The target was a YbjN domain-containing protein from Pseudomonadota, possibly a single domain of it, and the binder was a 120-residue nanobody.

Target sequence: MTAVSVDTQGNTHNPLDIIEEIVVANEWPFDRASEEEMVVEIGGRWCDYRLFFVWQTEVSAMQFSCQFDMKVPVPRRPSIHELLAEVNSKMWLGHFDVCPEEQTPMFRQTLLLRGARAASVEQLEDLVDIALSECERYYPAFQFVIWGGKSAQEAVTAAILDTVGEA

Starting nanobody: QVQLVESGGGLVQAGGSLRLSCAASGFTSRWYAMAWYRQAPGKQRELVAAILPAGVTDYADFVKGRFTISRGNAKNTVYLQMNSLSVEDTAVYYCATEILTESDNLDLYWGQGTQVTVSS

Modelled complex:
Amino acid sequence: MTAVSVDTQGNTHNPLDIIEEIVVANEWPFDRASEEEMVVEIGGRWCDYRLFFVWQTEVSAMQFSCQFDMKVPVPRRPSIHELLAEVNSKMWLGHFDVCPEEQTPMFRQTLLLRGARAASVEQLEDLVDIALSECERYYPAFQFVIWGGKSAQEAVTAAILDTVGEA
Amino acid sequence: QVQLVESGGGLVQAGGSLRLSCAASGFTSRWYAMAWYRQAPGKQRELVAAILPAGVTDYADFVKGRFTISRGNAKNTVYLQMNSLSVEDTAVYYCATEILTESDNLDLYWGQGTQVTVSS
Repeated sequence: MTAVSVDTQGNTHNPLDIIEEIVVANEWPFDRASEEEMVVEIGGRWCDYRLFFVWQTEVSAMQFSCQFDMKVPVPRRPSIHELLAEVNSKMWLGHFDVCPEEQTPMFRQTLLLRGARAASVEQLEDLVDIALSECERYYPAFQFVIWGGKSAQEAVTAAILDTVGEA
Repeated sequence: QVQLVESGGGLVQAGGSLRLSCAASGFTSRWYAMAWYRQAPGKQRELVAAILPAGVTDYADFVKGRFTISRGNAKNTVYLQMNSLSVEDTAVYYCATEILTESDNLDLYWGQGTQVTVSS
């Protein structure tokens, strides 16, 4: 049966073990590169999102990001920065960012777990669900800015209307 | 080598319809925004419609639901269905795209254009 591993430093059970159980149960493709790093691929309406989980054992924090399948061209970077400001002002959890190395838009959130024995399954499921929901909501806004020539405010408005119209 | 070739233009009576095609080669058009522009004599080239990689569409205000942009699934082709045409729609219609370079800039490509002439 399952052996219990007692961690004498940090005291927090590695949340990636719980993430793996969730991912397997949902049949999502994933690669666990190490005990501290996992990449998951989840298909959405707009693209296949890539979810990155990084466990920082020494500080008991899990870094999470959900990346789009797009790259922000140099000429569009200032407009995307305006979009980030517009969207992030409305966010209650997490924020959108652009990876400086790859210029890929992403949702980011960090969970602080110091003082807890483990993250709950519900916490981790909610993080993934919220991230995907926000990515689905705002993905078209990024496309409107990059390719459609819209201002940040116009792009958010257009993305909301298109989502409703496509249902 | 990126190429865009428009077809389907011609002479049509007011109220009529035309379907323009843009055959793309040298790149996979599904990964990029594809757009139709038009230019009437003496006027600046203006956006008519665009279809984004995710399939989201954008139309100029003057289209007013008369035109529909779409992608062909198997053909690397983008279409513009134009209905209820008026003499004000007379122009050369161009297919265009911006493609990401290795330095993360955008290179703009145009087709040669196809003439649409609407007679009263």

Residues are numbered sequentially along each chain, without an antibody scheme. The site was largely helical. On one side, target Tyr139, Gln143, Phe144 and Trp147, with Trp46 from a strand, formed an aromatic-rich surface flanked by Lys150, which the nanobody met mainly through CDR2. On the other, CDR3 lay along the target stretch from Lys71 to Arg76.

All structures and outcomes here came from computational prediction, and none was confirmed by experiment. Each mutant was compared with the parent sequence, meaning the best design up to that point.

## Mutant 1: position 58

Asp58 to Arg, in CDR2, was predicted to weaken binding and was dropped. The aspartate had rested against target Phe144 and formed a salt bridge with target Lys150. The mutant could not be placed reliably, but a positive charge beside that lysine was plausibly repulsive.

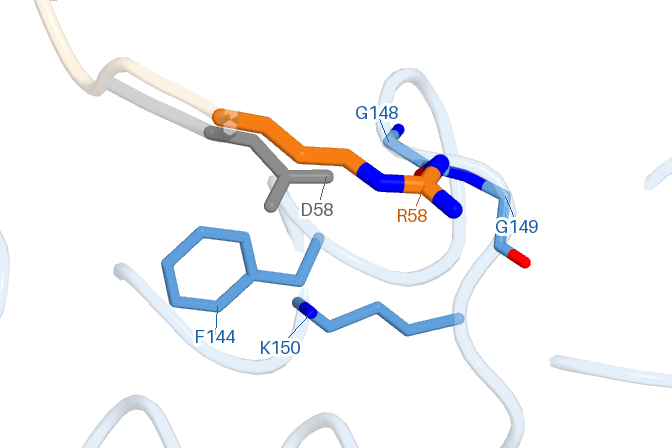
Asp58 to Arg, with the old side chain gray, the new one orange, and target Phe144 and Lys150 among the residues in blue. These views use one predicted model apiece and draw its polar contacts as dashes; the description keeps to bonds found in a majority of the models.

## Mutant 2: position 53

Pro53 to Ser gave a large predicted gain and became the parent sequence. Proline had simply packed against target Gln143 and Trp147, whereas serine hydrogen-bonded to both and also engaged Gln143 through its backbone. Elsewhere, binder Arg30 gained a salt bridge to target Asp69, and binder Val56 and Glu98 reached target Gln143 and Trp147, respectively. The benefit may have come from this wider settling of the loops as much as from the hydroxyl.

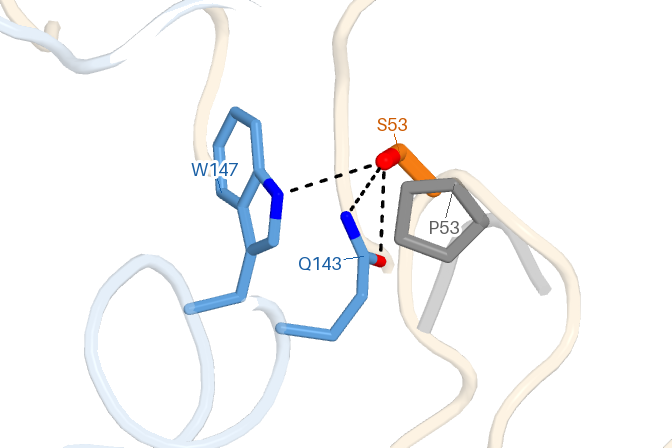
Pro53 to Ser, beside target Gln143 and Trp147.

## Mutant 3: position 52

Leu52 to Tyr ranked better and was carried forward. Both side chains lay against target Gln143, Phe144 and Trp147, but the ring probably offered those aromatic neighbours a broader, flatter surface. This apparently outweighed the loss of the backbone hydrogen bond from binder Ser53 to target Gln143.

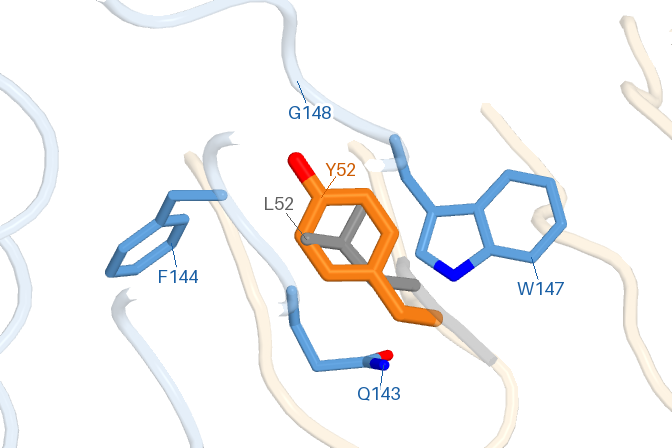
Leu52 to Tyr, among target Gln143, Phe144, Trp147 and Gly148.

## Mutant 4: positions 52, 54 and 100

Tyr52 to Arg, Ala54 to Arg and Leu100 to Met together ranked far worse and were discarded. The nanobody shifted, with Arg52 lying against target Arg45 and Trp46, away from the tyrosine's former partners. Residue 54 traded target Tyr139 for a salt bridge with target Asp48, and Met100 lost the leucine's hold on target Lys71 and Pro73. Long, charged side chains probably suited the aromatic surface poorly, although no edit was tested alone.

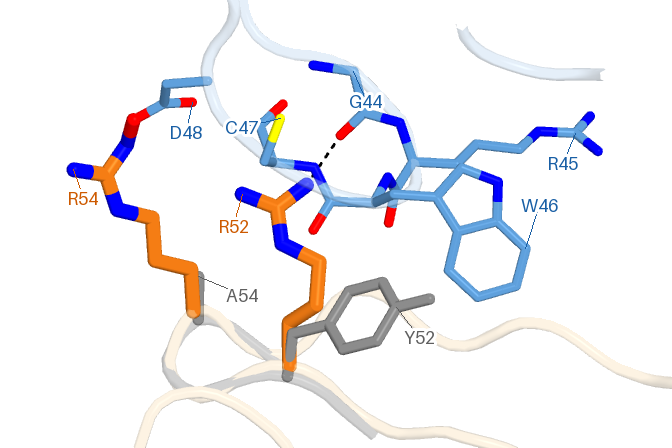
Tyr52 to Arg and Ala54 to Arg in superposed binders, near target Arg45, Trp46 and Asp48.

## Mutant 5: positions 52 and 58

Pairing Tyr52 to Arg with Asp58 to Asn brought a large predicted loss, so the parent sequence stood. No dependable arrangement of the complex emerged. The edits removed both the ring against target Phe144 and Trp147 and the charge facing target Lys150, and either could have mattered.

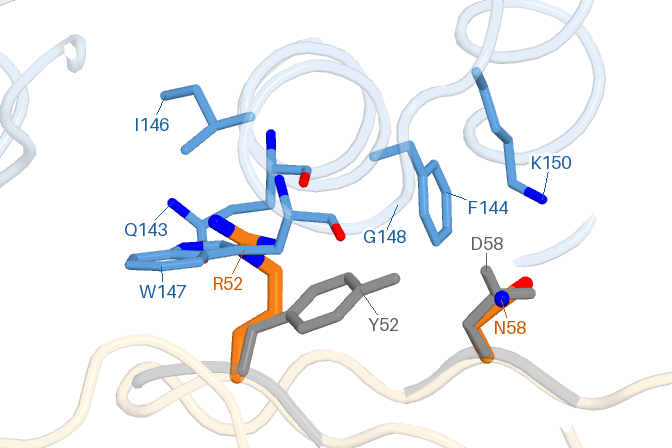
Tyr52 to Arg and Asp58 to Asn, overlaid on the parent's pose by target Phe144, Trp147 and Lys150.

## Mutant 6: positions 32, 98 and 104

Tyr32 to Trp, Glu98 to Trp and Asp104 to His were predicted to weaken binding greatly and were not kept. In the parent, Tyr32 had grazed target Trp147, while Glu98 and Asp104 had paired with target Arg76 and Lys71. The mutant docked elsewhere, with Trp32 and His104 on target Trp92, and Trp98 on target Ile160 and Val164. Losing the acidic partners for the basic stretch may have released CDR3.

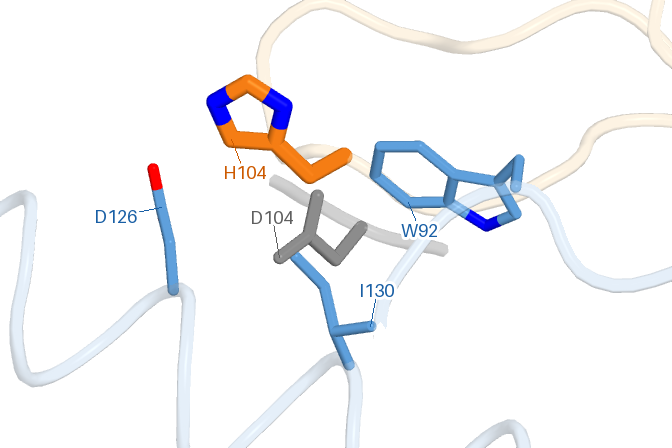
Asp104 to His in superposed binders, with target Trp92, Asp126 and Ile130.

## Mutant 7: position 105

Asn105 to Gln left the ranking about level and was not adopted. Asparagine had only brushed target Pro75, and the longer amide did little more against target Val74 and Pro75, suggesting a peripheral position.

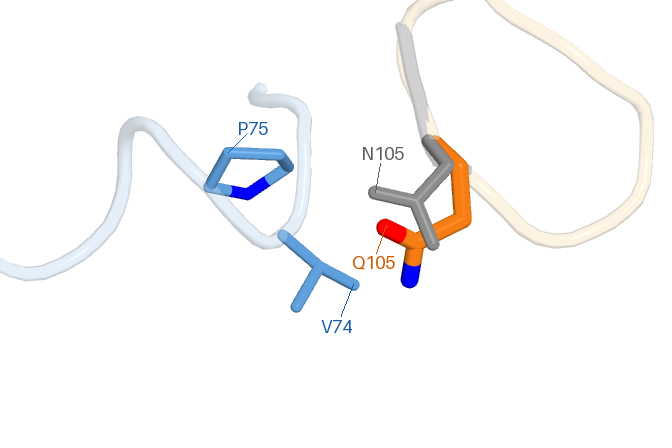
Asn105 to Gln, next to target Val74 and Pro75.

## Mutant 8: position 31

Trp31 to Ile, in CDR1, ranked worse and was set aside. The indole had covered target Asp69 and Met70, whereas isoleucine met target Trp147 instead. Binder Arg30 also lost its salt bridge to target Asp69, though binder Ser53 gained a hydrogen bond to target Gln143. The large ring seemed to help hold CDR1 against the target loop.

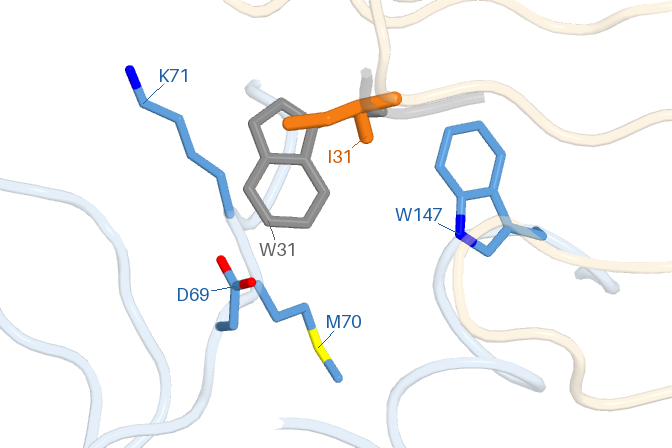
Trp31 to Ile, with target Asp69, Met70, Lys71 and Trp147.

## Mutant 9: positions 31, 104 and 105

Combining Trp31 to Tyr, Asp104 to Gly and Asn105 to Leu produced a large predicted loss, and none was retained. The nanobody adopted another pose, in which Tyr31 had no consistent partner, Gly104 skimmed target Trp92 and Ile130, and Leu105 sat on target Asp129 and Ile130. Binder Trp31 and Asp104 had both gripped the target stretch from Asp69 to Val74, so replacing them together may have undone that attachment.

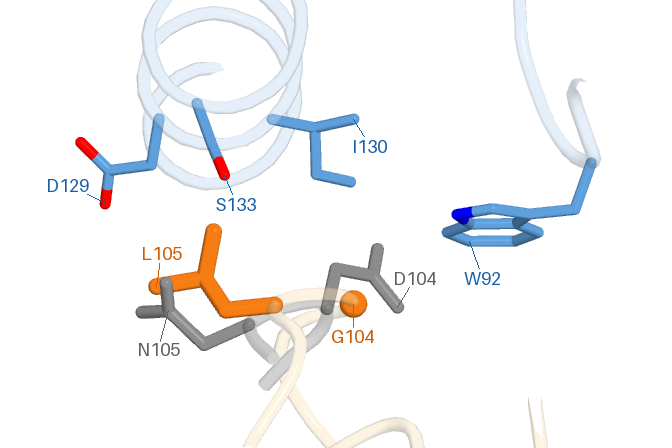
Asp104 to Gly and Asn105 to Leu in superposed binders, with target Trp92, Asp129 and Ile130.

## Mutant 10: position 54

Ala54 to Phe was predicted to weaken binding, so alanine stayed. Its methyl group had touched target Tyr139, while the ring reached target Trp46, Cys47 and Asp69. Binder Tyr52 also gained target Gly148, and binder Ser53 recovered hydrogen bonding to target Gln143. These added contacts did not explain the loss, though the position may have accommodated bulk poorly.

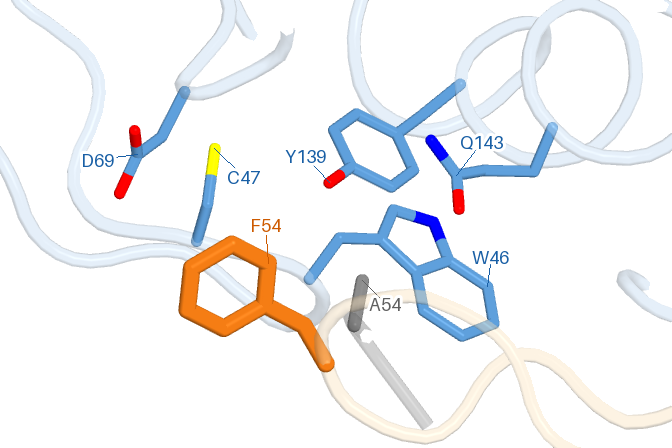
Ala54 to Phe, among target Trp46, Cys47, Asp69 and Tyr139.

## Mutant 11: positions 52, 57 and 58

With Tyr52 to Leu, Thr57 to Arg and Asp58 to Pro, the design ranked far worse and was dropped. Leu52 kept the tyrosine's partners, and Arg57 lost the threonine's faint contact with target Phe144. Pro58 still lay on that phenylalanine but could not pair with target Lys150. Leucine had already ranked below tyrosine, and the missing salt bridge probably added to the cost.

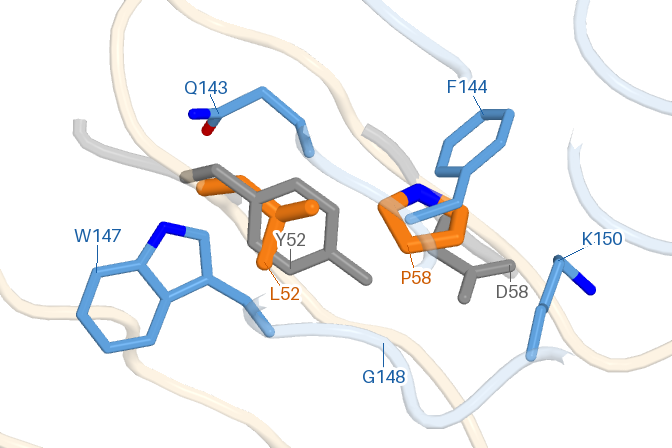
Tyr52 to Leu and Asp58 to Pro, facing target Gln143, Phe144, Trp147 and Lys150.

## Mutant 12: position 104

Asp104 to Tyr caused a large predicted loss by itself and was rejected. The aspartate had combined a salt bridge to target Lys71 with a main-chain hydrogen bond to target Val74. The mutant's placement was too uncertain to interpret, but a small acidic residue here appeared to anchor CDR3 in a way that a bulky neutral ring could not.

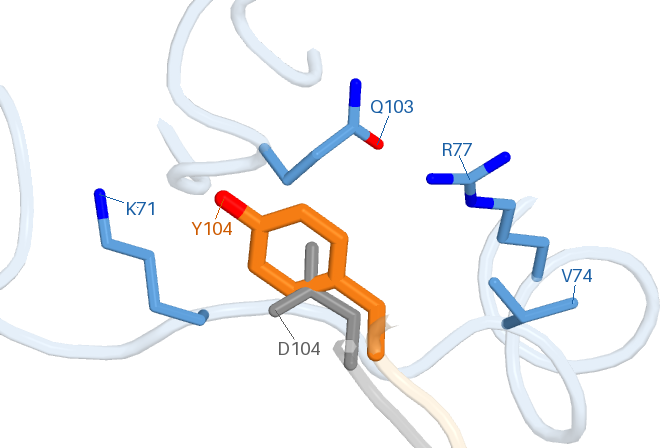
Asp104 to Tyr, with target Lys71, Val74 and Arg77.

## Mutant 13: position 32

Tyr32 to Phe made essentially no difference to predicted binding, and tyrosine remained. Either ring made only glancing contact with target Trp147, so the hydroxyl seemed dispensable. Binder Ser53 gained a hydrogen bond to target Gln143 without evident benefit.

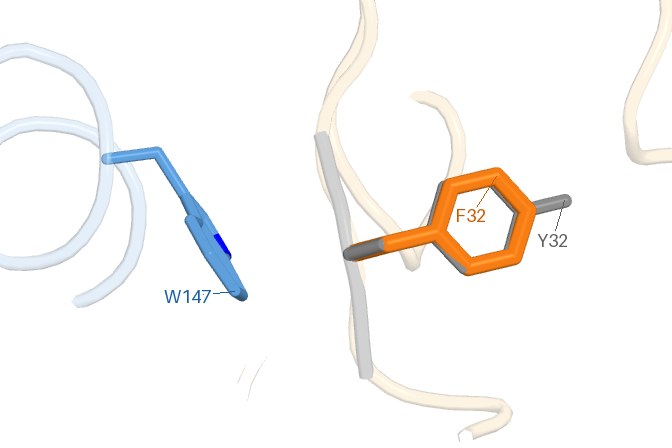
Tyr32 to Phe, beside target Trp147.

## Mutant 14: position 33

Ala33 to Tyr ranked worse and was not carried forward. Both residues contacted target Trp147, but with tyrosine the salt bridge between binder Glu98 and target Arg76 disappeared. The larger side chain found no new partner and may have crowded its neighbours around the tryptophan.

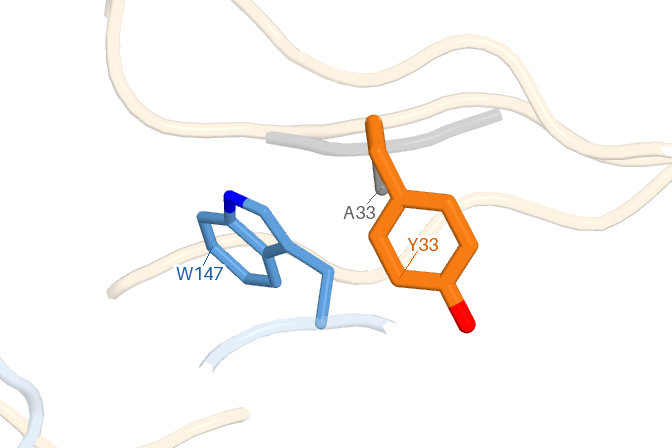
Ala33 to Tyr, against target Trp147.

## Mutant 15: positions 53 and 54

Ser53 to Leu with Ala54 to Gly was predicted to strengthen binding, and both entered the parent sequence. Ser53 had by then been only loosely touching target Gln143 and Trp147; leucine packed against Gln143 and restored the backbone hydrogen bond to it. Glycine exchanged alanine's packing on target Tyr139 for light contact with target Arg45, Trp46 and Tyr139. Its flexibility may have helped the loop settle, but the effects of the two edits could not be separated.

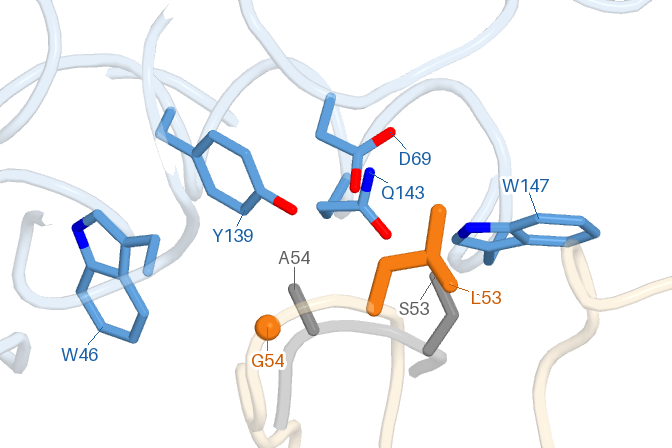
Ser53 to Leu and Ala54 to Gly, with target Trp46, Tyr139, Gln143 and Trp147.

## Mutant 16: positions 53, 98 and 105

Leu53 to Pro, Glu98 to Leu and Asn105 to Leu ranked far worse as a set, leaving the parent sequence unchanged. The nanobody shifted, and none of the new residues held a lasting contact. Residue 53 lost target Gln143, residue 98 lost target Arg76 and Trp147, and binder Arg30 and Trp31 let go of target Asp69 and Lys71, respectively. The contacts did not reveal which edit drove the movement.

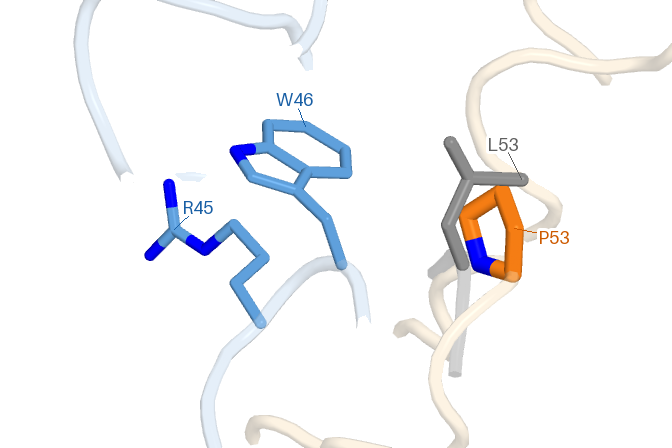
Leu53 to Pro in superposed binders, with target Arg45 and Trp46.

## Mutant 17: position 105

Asn105 to Gln, now on the newer parent sequence, again ranked about the same and was left out. Both amides merely skirted target Val74 and Pro75, so the extra methylene apparently had little to act on.

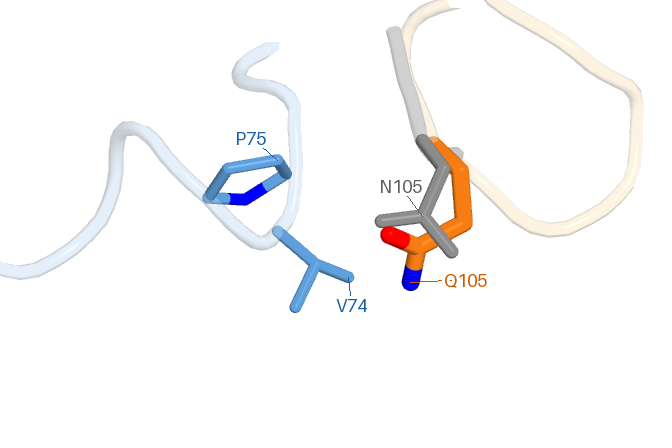
Asn105 to Gln, alongside target Val74 and Pro75.

## Mutant 18: positions 52, 53 and 98

Tyr52 to Phe, Leu53 to Pro and Glu98 to Leu yielded a predicted gain and were kept. Phe52 preserved the packing on target Gln143, Phe144, Trp147 and Gly148. Pro53 lay against target Gln143 and Trp147, with its backbone hydrogen-bonded to target Tyr139 as well as Gln143. Leu98 gave up the salt bridge to target Arg76 but stayed on Trp147, and binder Trp31 exchanged target Lys71 for that same tryptophan.

A more hydrophobic enclosure of target Trp147 was one plausible explanation. Two of these edits had also appeared in mutant 16, so their effect evidently had to be judged together with the accompanying edit.

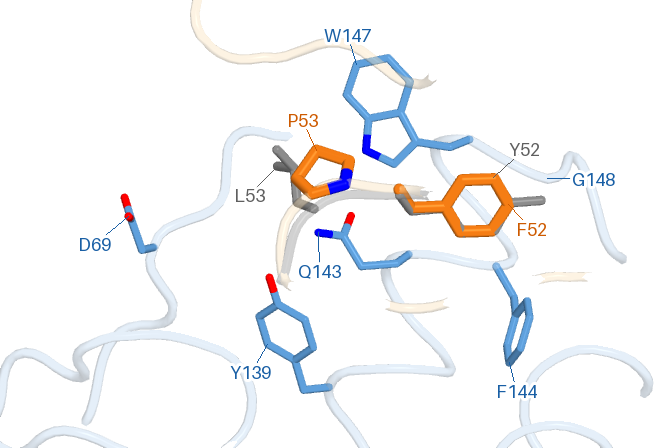
Tyr52 to Phe and Leu53 to Pro, with target Tyr139, Gln143, Phe144 and Trp147.

## The resulting design

Mutant 18 was the best overall, ranking far better than the start, with a confidently predicted interface. Its net edits were Leu52 to Phe, Ala54 to Gly and Glu98 to Leu, since position 53 had returned to proline.

Final nanobody: QVQLVESGGGLVQAGGSLRLSCAASGFTSRWYAMAWYRQAPGKQRELVAAIFPGGVTDYADFVKGRFTISRGNAKNTVYLQMNSLSVEDTAVYYCATLILTESDNLDLYWGQGTQVTVSS

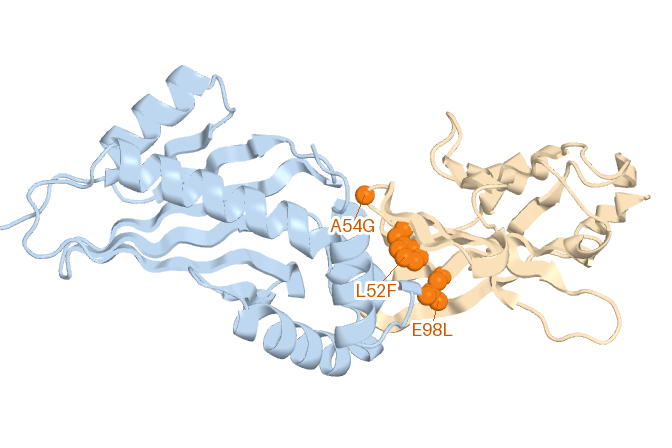
The whole final complex, with the target pale blue, the binder pale orange and side chains that differ from the start as orange spheres.

## What the predictions favored

The predictions favored hydrophobic cover for the target helix bearing Gln143, Phe144 and Trp147. Binder position 52 did best with an aromatic ring, Tyr or Phe, supported by Val56 and by small residues at 33 and 54. Position 53 accepted Ser, Leu or Pro depending on context, and each gain involving it came with a backbone hydrogen bond to target Gln143. Either Glu or Leu at binder position 98 could pack against target Trp147, so its salt bridge was not essential.

Around that core, the better designs matched charges: binder Asp58 with target Lys150, binder Arg30 with target Asp69, and binder Asp104 with target Lys71 and, finally, Arg77. They also kept binder Trp31 over target Asp69 and Met70, and binder Leu100 and Leu106 around target Pro73. Conservative edits at binder positions 32 and 105 changed little.

The predictions argued against replacing the binder's Asp58 or Asp104, shrinking Trp31, or adding bulk at 33 or 54. Arginine in CDR2 was also best avoided, since every mutant that introduced it ranked worse.